The surface covered by the nanobody was largely helical, with a hydrophobic stretch that extended onto neighbouring strands and was bordered by acidic and basic side chains. It belonged to a plasmid stabilization system protein from the Bacteroidota/Chlorobiota group. All structures and effects on binding described here were inferred by computation, and none was observed experimentally.

Target sequence: MSRKVFLSKTAEKKLDKLFKYLITEWSVKVKTDFVEKLDSSLEIIKKQPEIFPESKKGEGLKKCVITKQTILYYRYNSKRINIVTLFDTRQNPKKLDKEI

Starting nanobody: DVQLVESGGGLVQPGGSLRLSCAASGFSVFIRSTGWFRQAPGKEREFIGAIRVLDGSTYYAVSEKGRFTISRDNSKNTLYLQMNSLRPEDTAVYYCAASYFELPSLENPNYVDYWGQGTLVTVSS

This is the structural model for those sequences.
Amino acid sequence: MSRKVFLSKTAEKKLDKLFKYLITEWSVKVKTDFVEKLDSSLEIIKKQPEIFPESKKGEGLKKCVITKQTILYYRYNSKRINIVTLFDTRQNPKKLDKEI
Amino acid sequence: DVQLVESGGGLVQPGGSLRLSCAASGFSVFIRSTGWFRQAPGKEREFIGAIRVLDGSTYYAVSEKGRFTISRDNSKNTLYLQMNSLRPEDTAVYYCAASYFELPSLENPNYVDYWGQGTLVTVSS
């Protein structure tokens, strides 16, 4: 029985901006490649949410590298996976504190 | 992989009704919207309306006059288009669509990530 996955409002907004950026500044193929990596990572998280490193930014907060530029942060329990945010690795790490 | 399969198209008389179905599979949590377009012969693909996957709220094209209703059965992952009071100008290929983008972005076909094959609706007297 797989966990239900929930996407925070912050993560929704960041994904929308990121996808528009990728299409506009790069290409549809770049956006499609990113989506494939995102979906693949989510499937791994659904099967084995414990395997990715815990972040020191918050209790129970896990981090999953999607690309060199993008880290997905999530929490989970026996029934749910909550995608908290996506973070651009080029930004000041203290900005993450506002999102977790 | 995401798949969208339309069904329910066919020949219908003016004033009649028709319900189209779109069986969806492979949606991840990242797909935020799904909806309907149509393309009449010689014309551009035209947005009809969409549903936000998260909360089921609907969004219709400004030109839509209330003859069409979009609904979704989450248990079957199936999107519906109920078309009433059909007219010859409704003749078109009807396409199911899905997107990683929120509404109203789906209104622009360039932001559609997945298309179905289409189902033909012919309204003829």

Residues were numbered sequentially along each chain, without an antibody numbering scheme. In CDR1 of the starting binder, Ser28 hydrogen-bonded to target Asp39, Val29 rested on target Val5, and Phe30 lay among aliphatic side chains. In CDR3, Tyr100 and Phe101 both met target Phe19, while Asp113 paired with target Lys31. Each mutant was made from, and compared with, the best design up to that point, termed the incumbent.

Serine in place of Tyr100 in CDR3 gave a predicted loss of affinity. The tyrosine had lain against target Phe19 and Val35 and hydrogen-bonded to Asp39. The mutant could not be placed reliably on the target, but serine was probably too small to cover that hydrophobic patch.

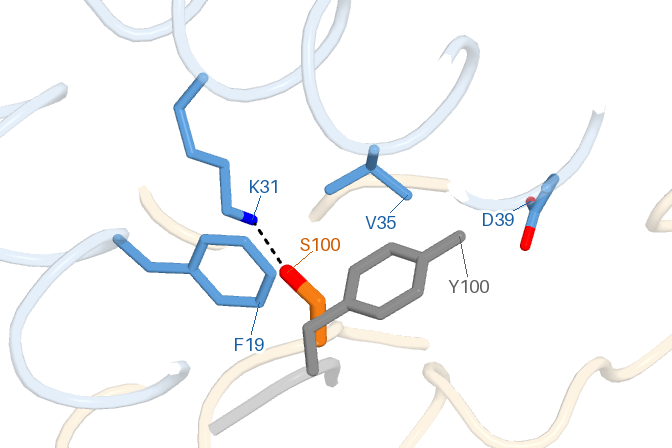
Serine (orange) in place of binder Tyr100 (gray), with target Phe19, Lys31, Val35 and Asp39 in blue. Throughout, dashed lines are the polar contacts of just the one model drawn; some don't hold up in repeat predictions, and the text doesn't count them.

With leucine in place of Tyr100, predicted affinity fell sharply. No dependable complex emerged to show what became of the contacts with target Phe19, Val35 and Asp39. Leucine is hydrophobic but has neither a flat ring nor a polar group, so hydrophobicity alone appeared insufficient here.

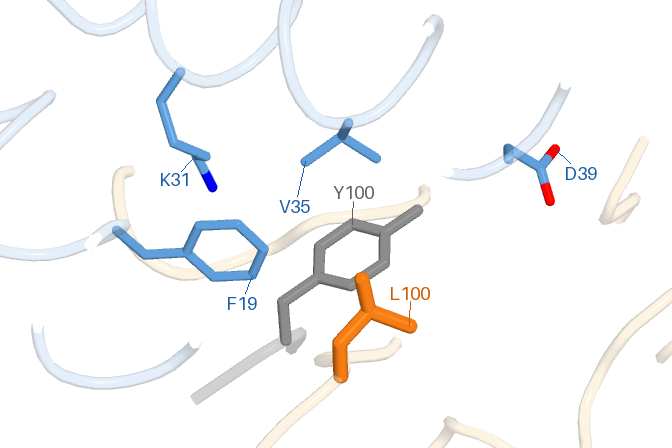
Leucine in place of binder Tyr100, with target Phe19, Lys31, Val35 and Asp39.

Tyrosine in place of Phe30, combined with valine in place of Tyr100, was predicted to impair binding severely. Phe30 had nestled among target Leu7, Leu15, Leu38, Leu42 and Ile83, where a hydroxyl could be costly to bury, and valine removed the ring beside target Phe19. The mutant's binding mode was uncertain, and the loss could not be apportioned between the changes.

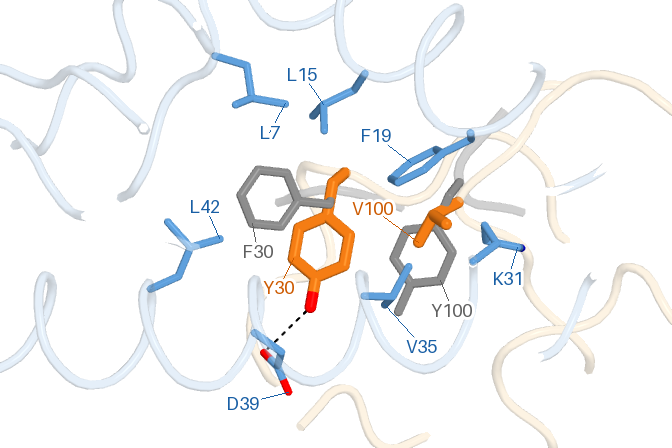
Tyrosine and valine in place of binder Phe30 and Tyr100, with target residues including Leu7, Leu15, Phe19 and Val35.

Glutamate in place of Arg32 in CDR1, together with valine in place of Tyr111 in CDR3, produced a large predicted loss. Arg32 had hydrogen-bonded to the backbone of target Glu12, whereas Tyr111 had only grazed target Lys20. Repulsion between the new glutamate and target Glu12 and Asp16 was plausible, although the mutant had no reliable pose and neither change was tested alone.

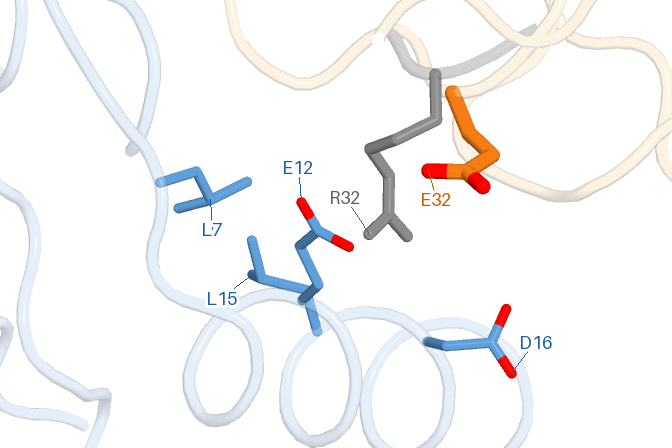
Glutamate in place of binder Arg32, laid onto the earlier design's pose, with target Leu7, Glu12, Leu15 and Asp16.

Predicted affinity was lower with glutamate in place of Asp113 in CDR3. The aspartate had formed a salt bridge with target Lys31. Because the charge was conserved, the longer side chain may have fitted this pairing less well, though the modelled complex was too uncertain to confirm it. The starting design remained the incumbent.

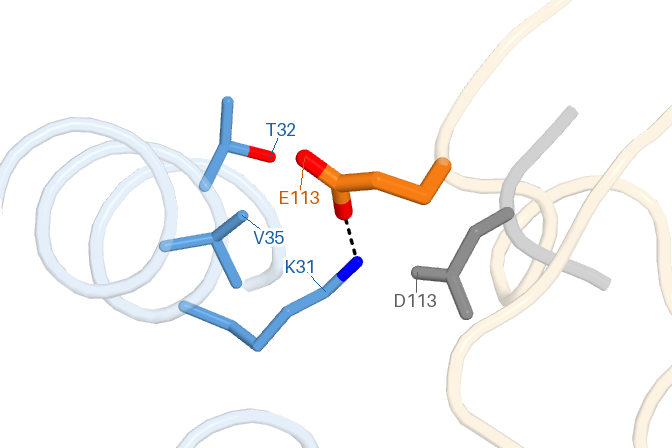
Glutamate in place of binder Asp113, with target Lys31, Thr32 and Val35.

Glutamine in place of Pro104 in CDR3 was predicted to improve binding, and this mutant became the incumbent. Neither residue touched the target consistently, so contacts did not explain the gain. Removing the backbone constraint of proline may have let the loop settle more favorably.

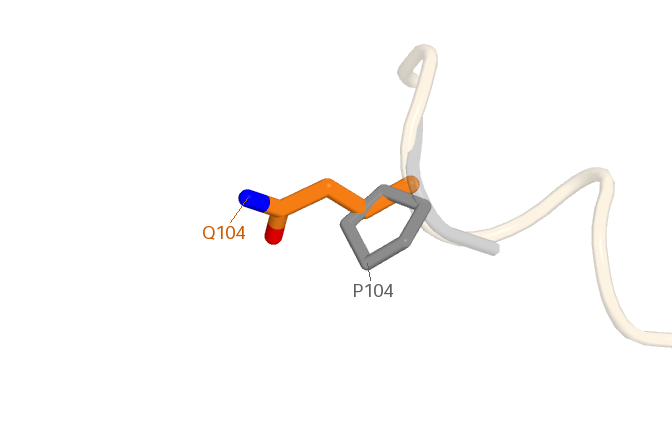
Glutamine in place of binder Pro104, with no target residue close enough to be drawn.

With leucine in place of Phe101 in CDR3, predicted affinity rose, and the change was carried forward. Phenylalanine had contacted target Phe19, Lys20 and Ile23. Leucine retained Phe19 and Lys20 but met Asp16 instead of Ile23, which suggested that a smaller aliphatic group could cover this face of the helix adequately.

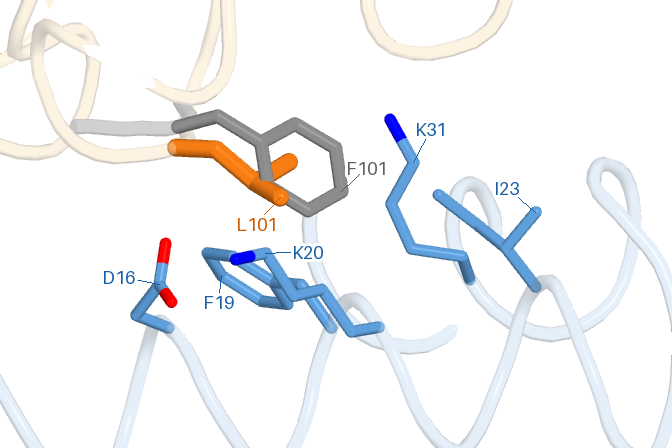
Leucine in place of binder Phe101, with target Asp16, Phe19, Lys20, Ile23 and Lys31.

Asparagine in place of Arg52 in CDR2 left predicted affinity about the same and was not retained. The arginine's salt bridge to target Glu12 disappeared, and asparagine found no lasting partner. Binder Arg32, however, took up a salt bridge with the same glutamate, which may have compensated.

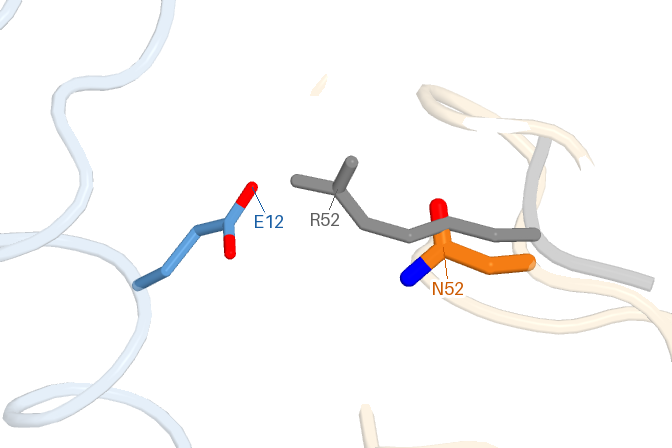
Asparagine in place of binder Arg52, with target Glu12.

Histidine in place of Tyr100 brought a predicted gain and was adopted. In the incumbent, the tyrosine had still covered target Phe19 and Val35 but no longer bonded to Asp39. Histidine preserved that packing and added a hydrogen bond to target Lys31, so its compact polar ring seemed suited to a hydrophobic patch with a charged edge. In CDR1, Val29 replaced Phe30 against target Leu7, and Arg32 exchanged its bond to the backbone of target Glu12 for a salt bridge with the side chain. These shifts may also have contributed.

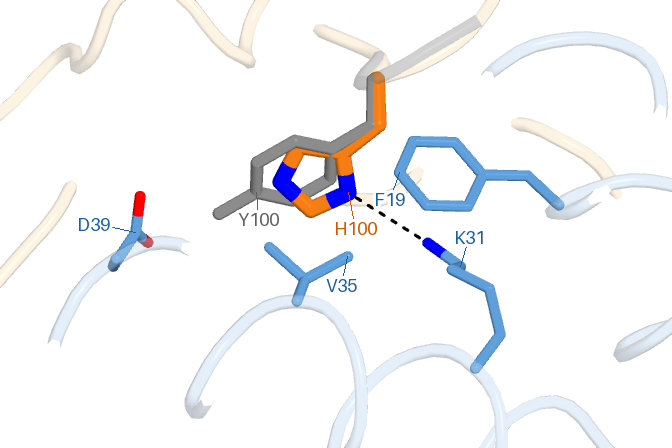
Histidine in place of binder Tyr100, with target Phe19, Lys31, Val35 and Asp39.

Predicted affinity was far lower with valine in place of His100. Valine still reached target Phe19 and Val35 but could not hydrogen-bond to Lys31. Binder Leu101 also lost its contact with target Lys20, although Phe30 regained target Leu7. The short, branched side chain was probably a poor substitute for the broad face of a ring, and histidine stayed.

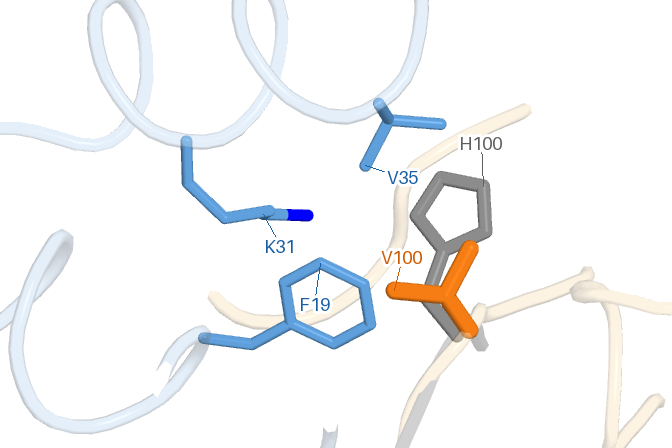
Valine in place of binder His100, with target Phe19, Lys31 and Val35.

Asparagine in place of Arg32 in CDR1 and serine in place of Leu54 in CDR2 together raised predicted affinity, and both entered the incumbent. Arg32 had lain against target Glu12 and formed salt bridges with it and Asp16, whereas asparagine only brushed Glu12. At position 54, serine turned a marginal contact with that glutamate into a hydrogen bond. Binder Glu102 also came near the like charge of target Asp16. A small hydroxyl group may have suited this acidic edge better than leucine, but the contacts did not fully explain the gain, and neither change could be credited alone.

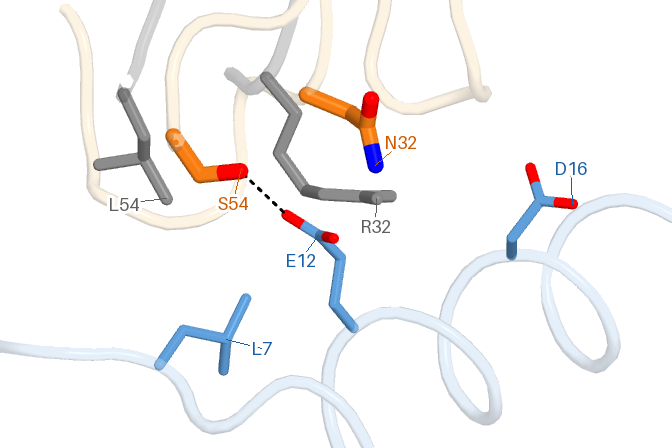
Asparagine and serine in place of binder Arg32 and Leu54, with target Leu7, Glu12 and Asp16.

Proline in place of Gln104, a return to the starting residue, was predicted to impair binding. Again, neither residue made a persistent contact. Elsewhere, binder His100 lost its hydrogen bond to target Lys31, and binder Glu102 lost a salt bridge to target Lys20 and approached the like-charged Glu12, although binder Asn32 gained a hydrogen bond to that residue. This pattern was consistent with an indirect effect on the shape of CDR3, and glutamine was kept.

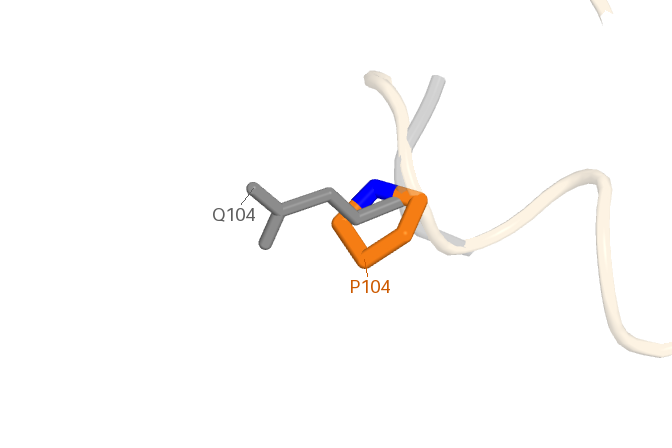
Proline in place of binder Gln104, with no target residue near enough to be shown.

Threonine in place of Phe30 led to a predicted loss. The incumbent's ring contacted target Leu15, Leu38, Asp39, Leu42 and Ile83, while threonine rested only on Leu38 and hydrogen-bonded to Asp39. The bond from binder His100 to target Lys31 was also lost. The new polar contact apparently did not make up for leaving much of the hydrophobic pocket empty.

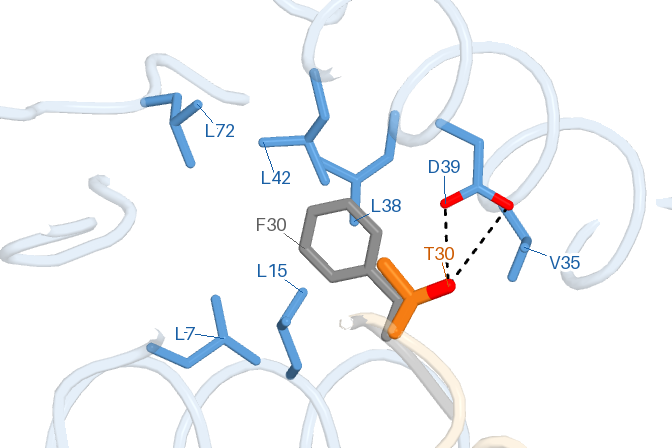
Threonine in place of binder Phe30, with target residues including Leu15, Leu38, Asp39 and Leu42.

With glutamate in place of His100, predicted affinity fell steeply. Histidine had covered target Phe19 and Val35 while bonding to Lys31, and no trustworthy pose was obtained for the mutant. Although glutamate could in principle pair with the lysine, it probably placed a charge against hydrophobic surface better served by a ring.

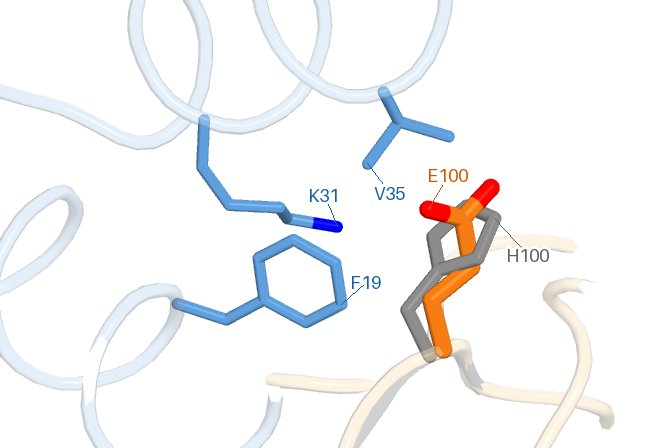
Glutamate in place of binder His100, laid onto the earlier design's pose, with target Phe19, Lys31 and Val35.

Tyrosine in place of His100 made no appreciable difference to predicted affinity, and the incumbent stood. Tyrosine lay against target Phe19 and Val35 without bonding to Lys31, while binder Phe30 traded target Asp39 for Leu7. The earlier advantage of histidine thus seemed to depend on the surrounding sequence, and the aromatic ring common to both residues probably mattered more than the hydrogen bond.

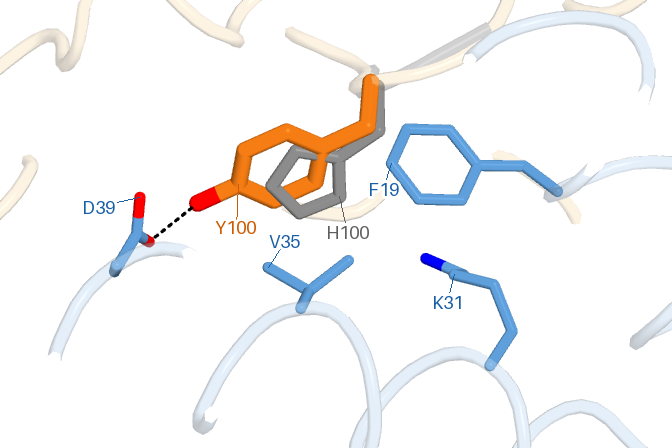
Tyrosine in place of binder His100, with target Phe19, Lys31, Val35 and Asp39.

Aspartate in place of Asn32 lowered predicted affinity. Where the neutral amide had lightly touched target Glu12, the mutant set one carboxylate close to another. The two binder residues are nearly the same size, which made charge repulsion the likely cause.

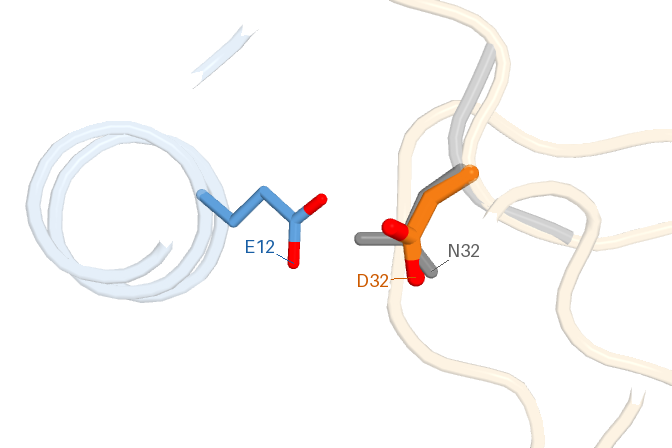
Aspartate in place of binder Asn32, with target Glu12.

Methionine in place of Phe30 resulted in a large predicted loss. It kept contact with target Leu15, Leu38 and Leu42 and added Leu7, but no longer met Asp39 or Ile83. Binder Leu101 meanwhile gained contact with target Asp16. These modest differences did not account for a loss greater than that with threonine, although a flexible chain may have filled the pocket less effectively than a rigid ring.

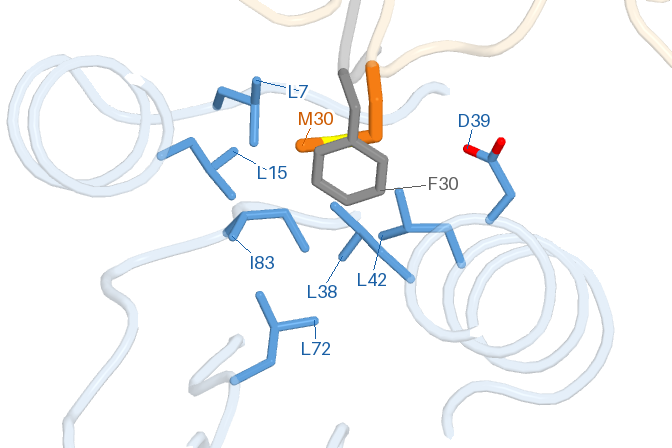
Methionine in place of binder Phe30, with target residues including Leu7, Leu15, Leu38, Leu42 and Ile83.

Predicted affinity was essentially unchanged with phenylalanine in place of Leu101, so leucine remained. The ring kept leucine's contacts with target Phe19 and Lys20 and extended to Ile23 and Lys31. Binder His100 also settled against target Lys31, and Phe30 exchanged target Asp39 for Leu7. The wider contact brought no evident benefit, and the earlier preference for leucine did not recur in this background.

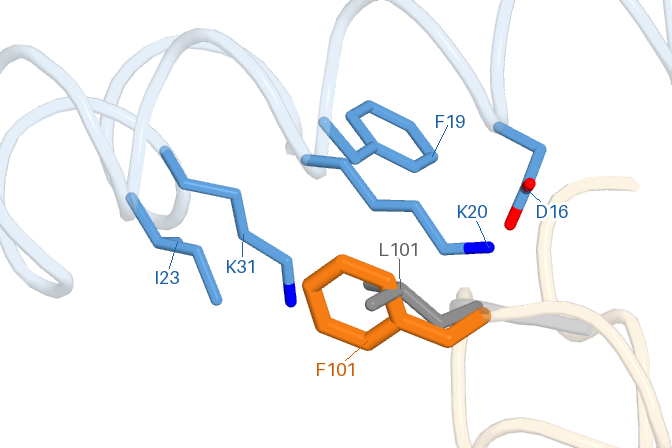
Phenylalanine in place of binder Leu101, with target Asp16, Phe19, Lys20, Ile23 and Lys31.

Glutamate in place of Phe30 was predicted to impair binding greatly. The change removed the ring lodged among target Leu15, Leu38, Asp39, Leu42 and Ile83, and the mutant could not be positioned with confidence. Burying a carboxylate among aliphatic groups, next to the negative charge of Asp39, was presumably very unfavorable.

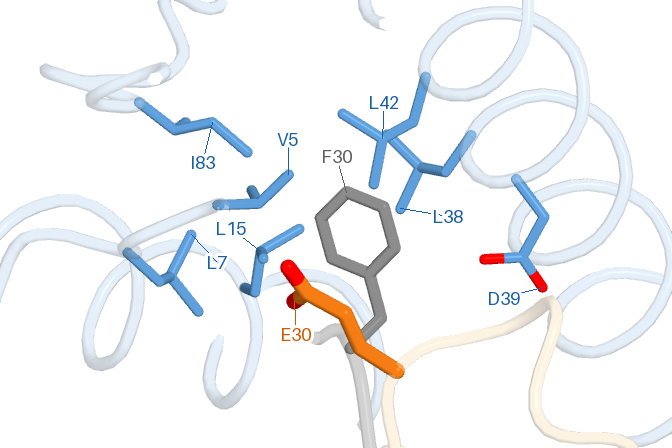
Glutamate in place of binder Phe30, laid onto the earlier design's pose, with target residues including Leu15, Leu38, Asp39, Leu42 and Ile83.

The best design overall carried asparagine in place of Arg32, serine in place of Leu54, histidine in place of Tyr100, leucine in place of Phe101 and glutamine in place of Pro104. Its predicted affinity was far higher than that of the starting nanobody, and its interface was modelled with confidence.

Final nanobody: DVQLVESGGGLVQPGGSLRLSCAASGFSVFINSTGWFRQAPGKEREFIGAIRVSDGSTYYAVSEKGRFTISRDNSKNTLYLQMNSLRPEDTAVYYCAASHLELQSLENPNYVDYWGQGTLVTVSS

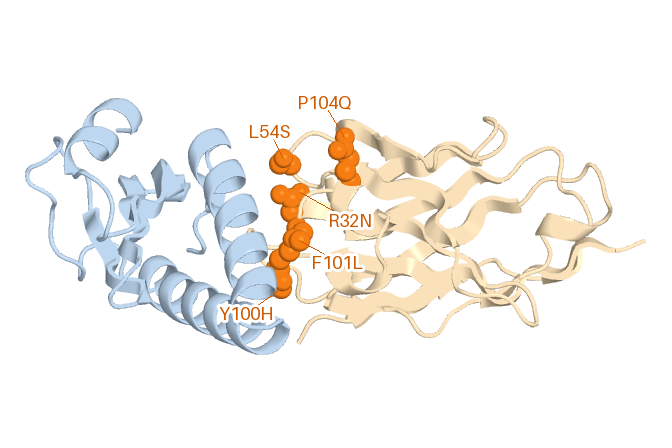
The whole final complex, with the target in pale blue, the binder in pale orange and the side chains that differ from the start as orange spheres.

Taken together, the predictions favored an interface anchored by aromatic side chains at binder positions 30 and 100. Phenylalanine was preferred at position 30, in the pocket lined by target Leu15, Leu38, Leu42 and Ile83, and histidine or tyrosine at position 100, over target Phe19 and Val35. Small polar, non-aromatic hydrophobic and acidic replacements all gave predicted losses at both sites. Position 101 accepted either leucine or phenylalanine against target Phe19 and Lys20, while position 104 did better with glutamine than with proline despite lacking a stable contact.

Around this core, the favored design paired binder Ser28 with target Asp39, Glu102 with target Lys20, and Asp113 with target Lys31, where aspartate was preferred to the longer glutamate. Beside target Glu12, the predictions favored the combination of small, neutral, polar residues at binder positions 32 and 54, showed no need for a salt bridge, and argued against a negative charge at position 32.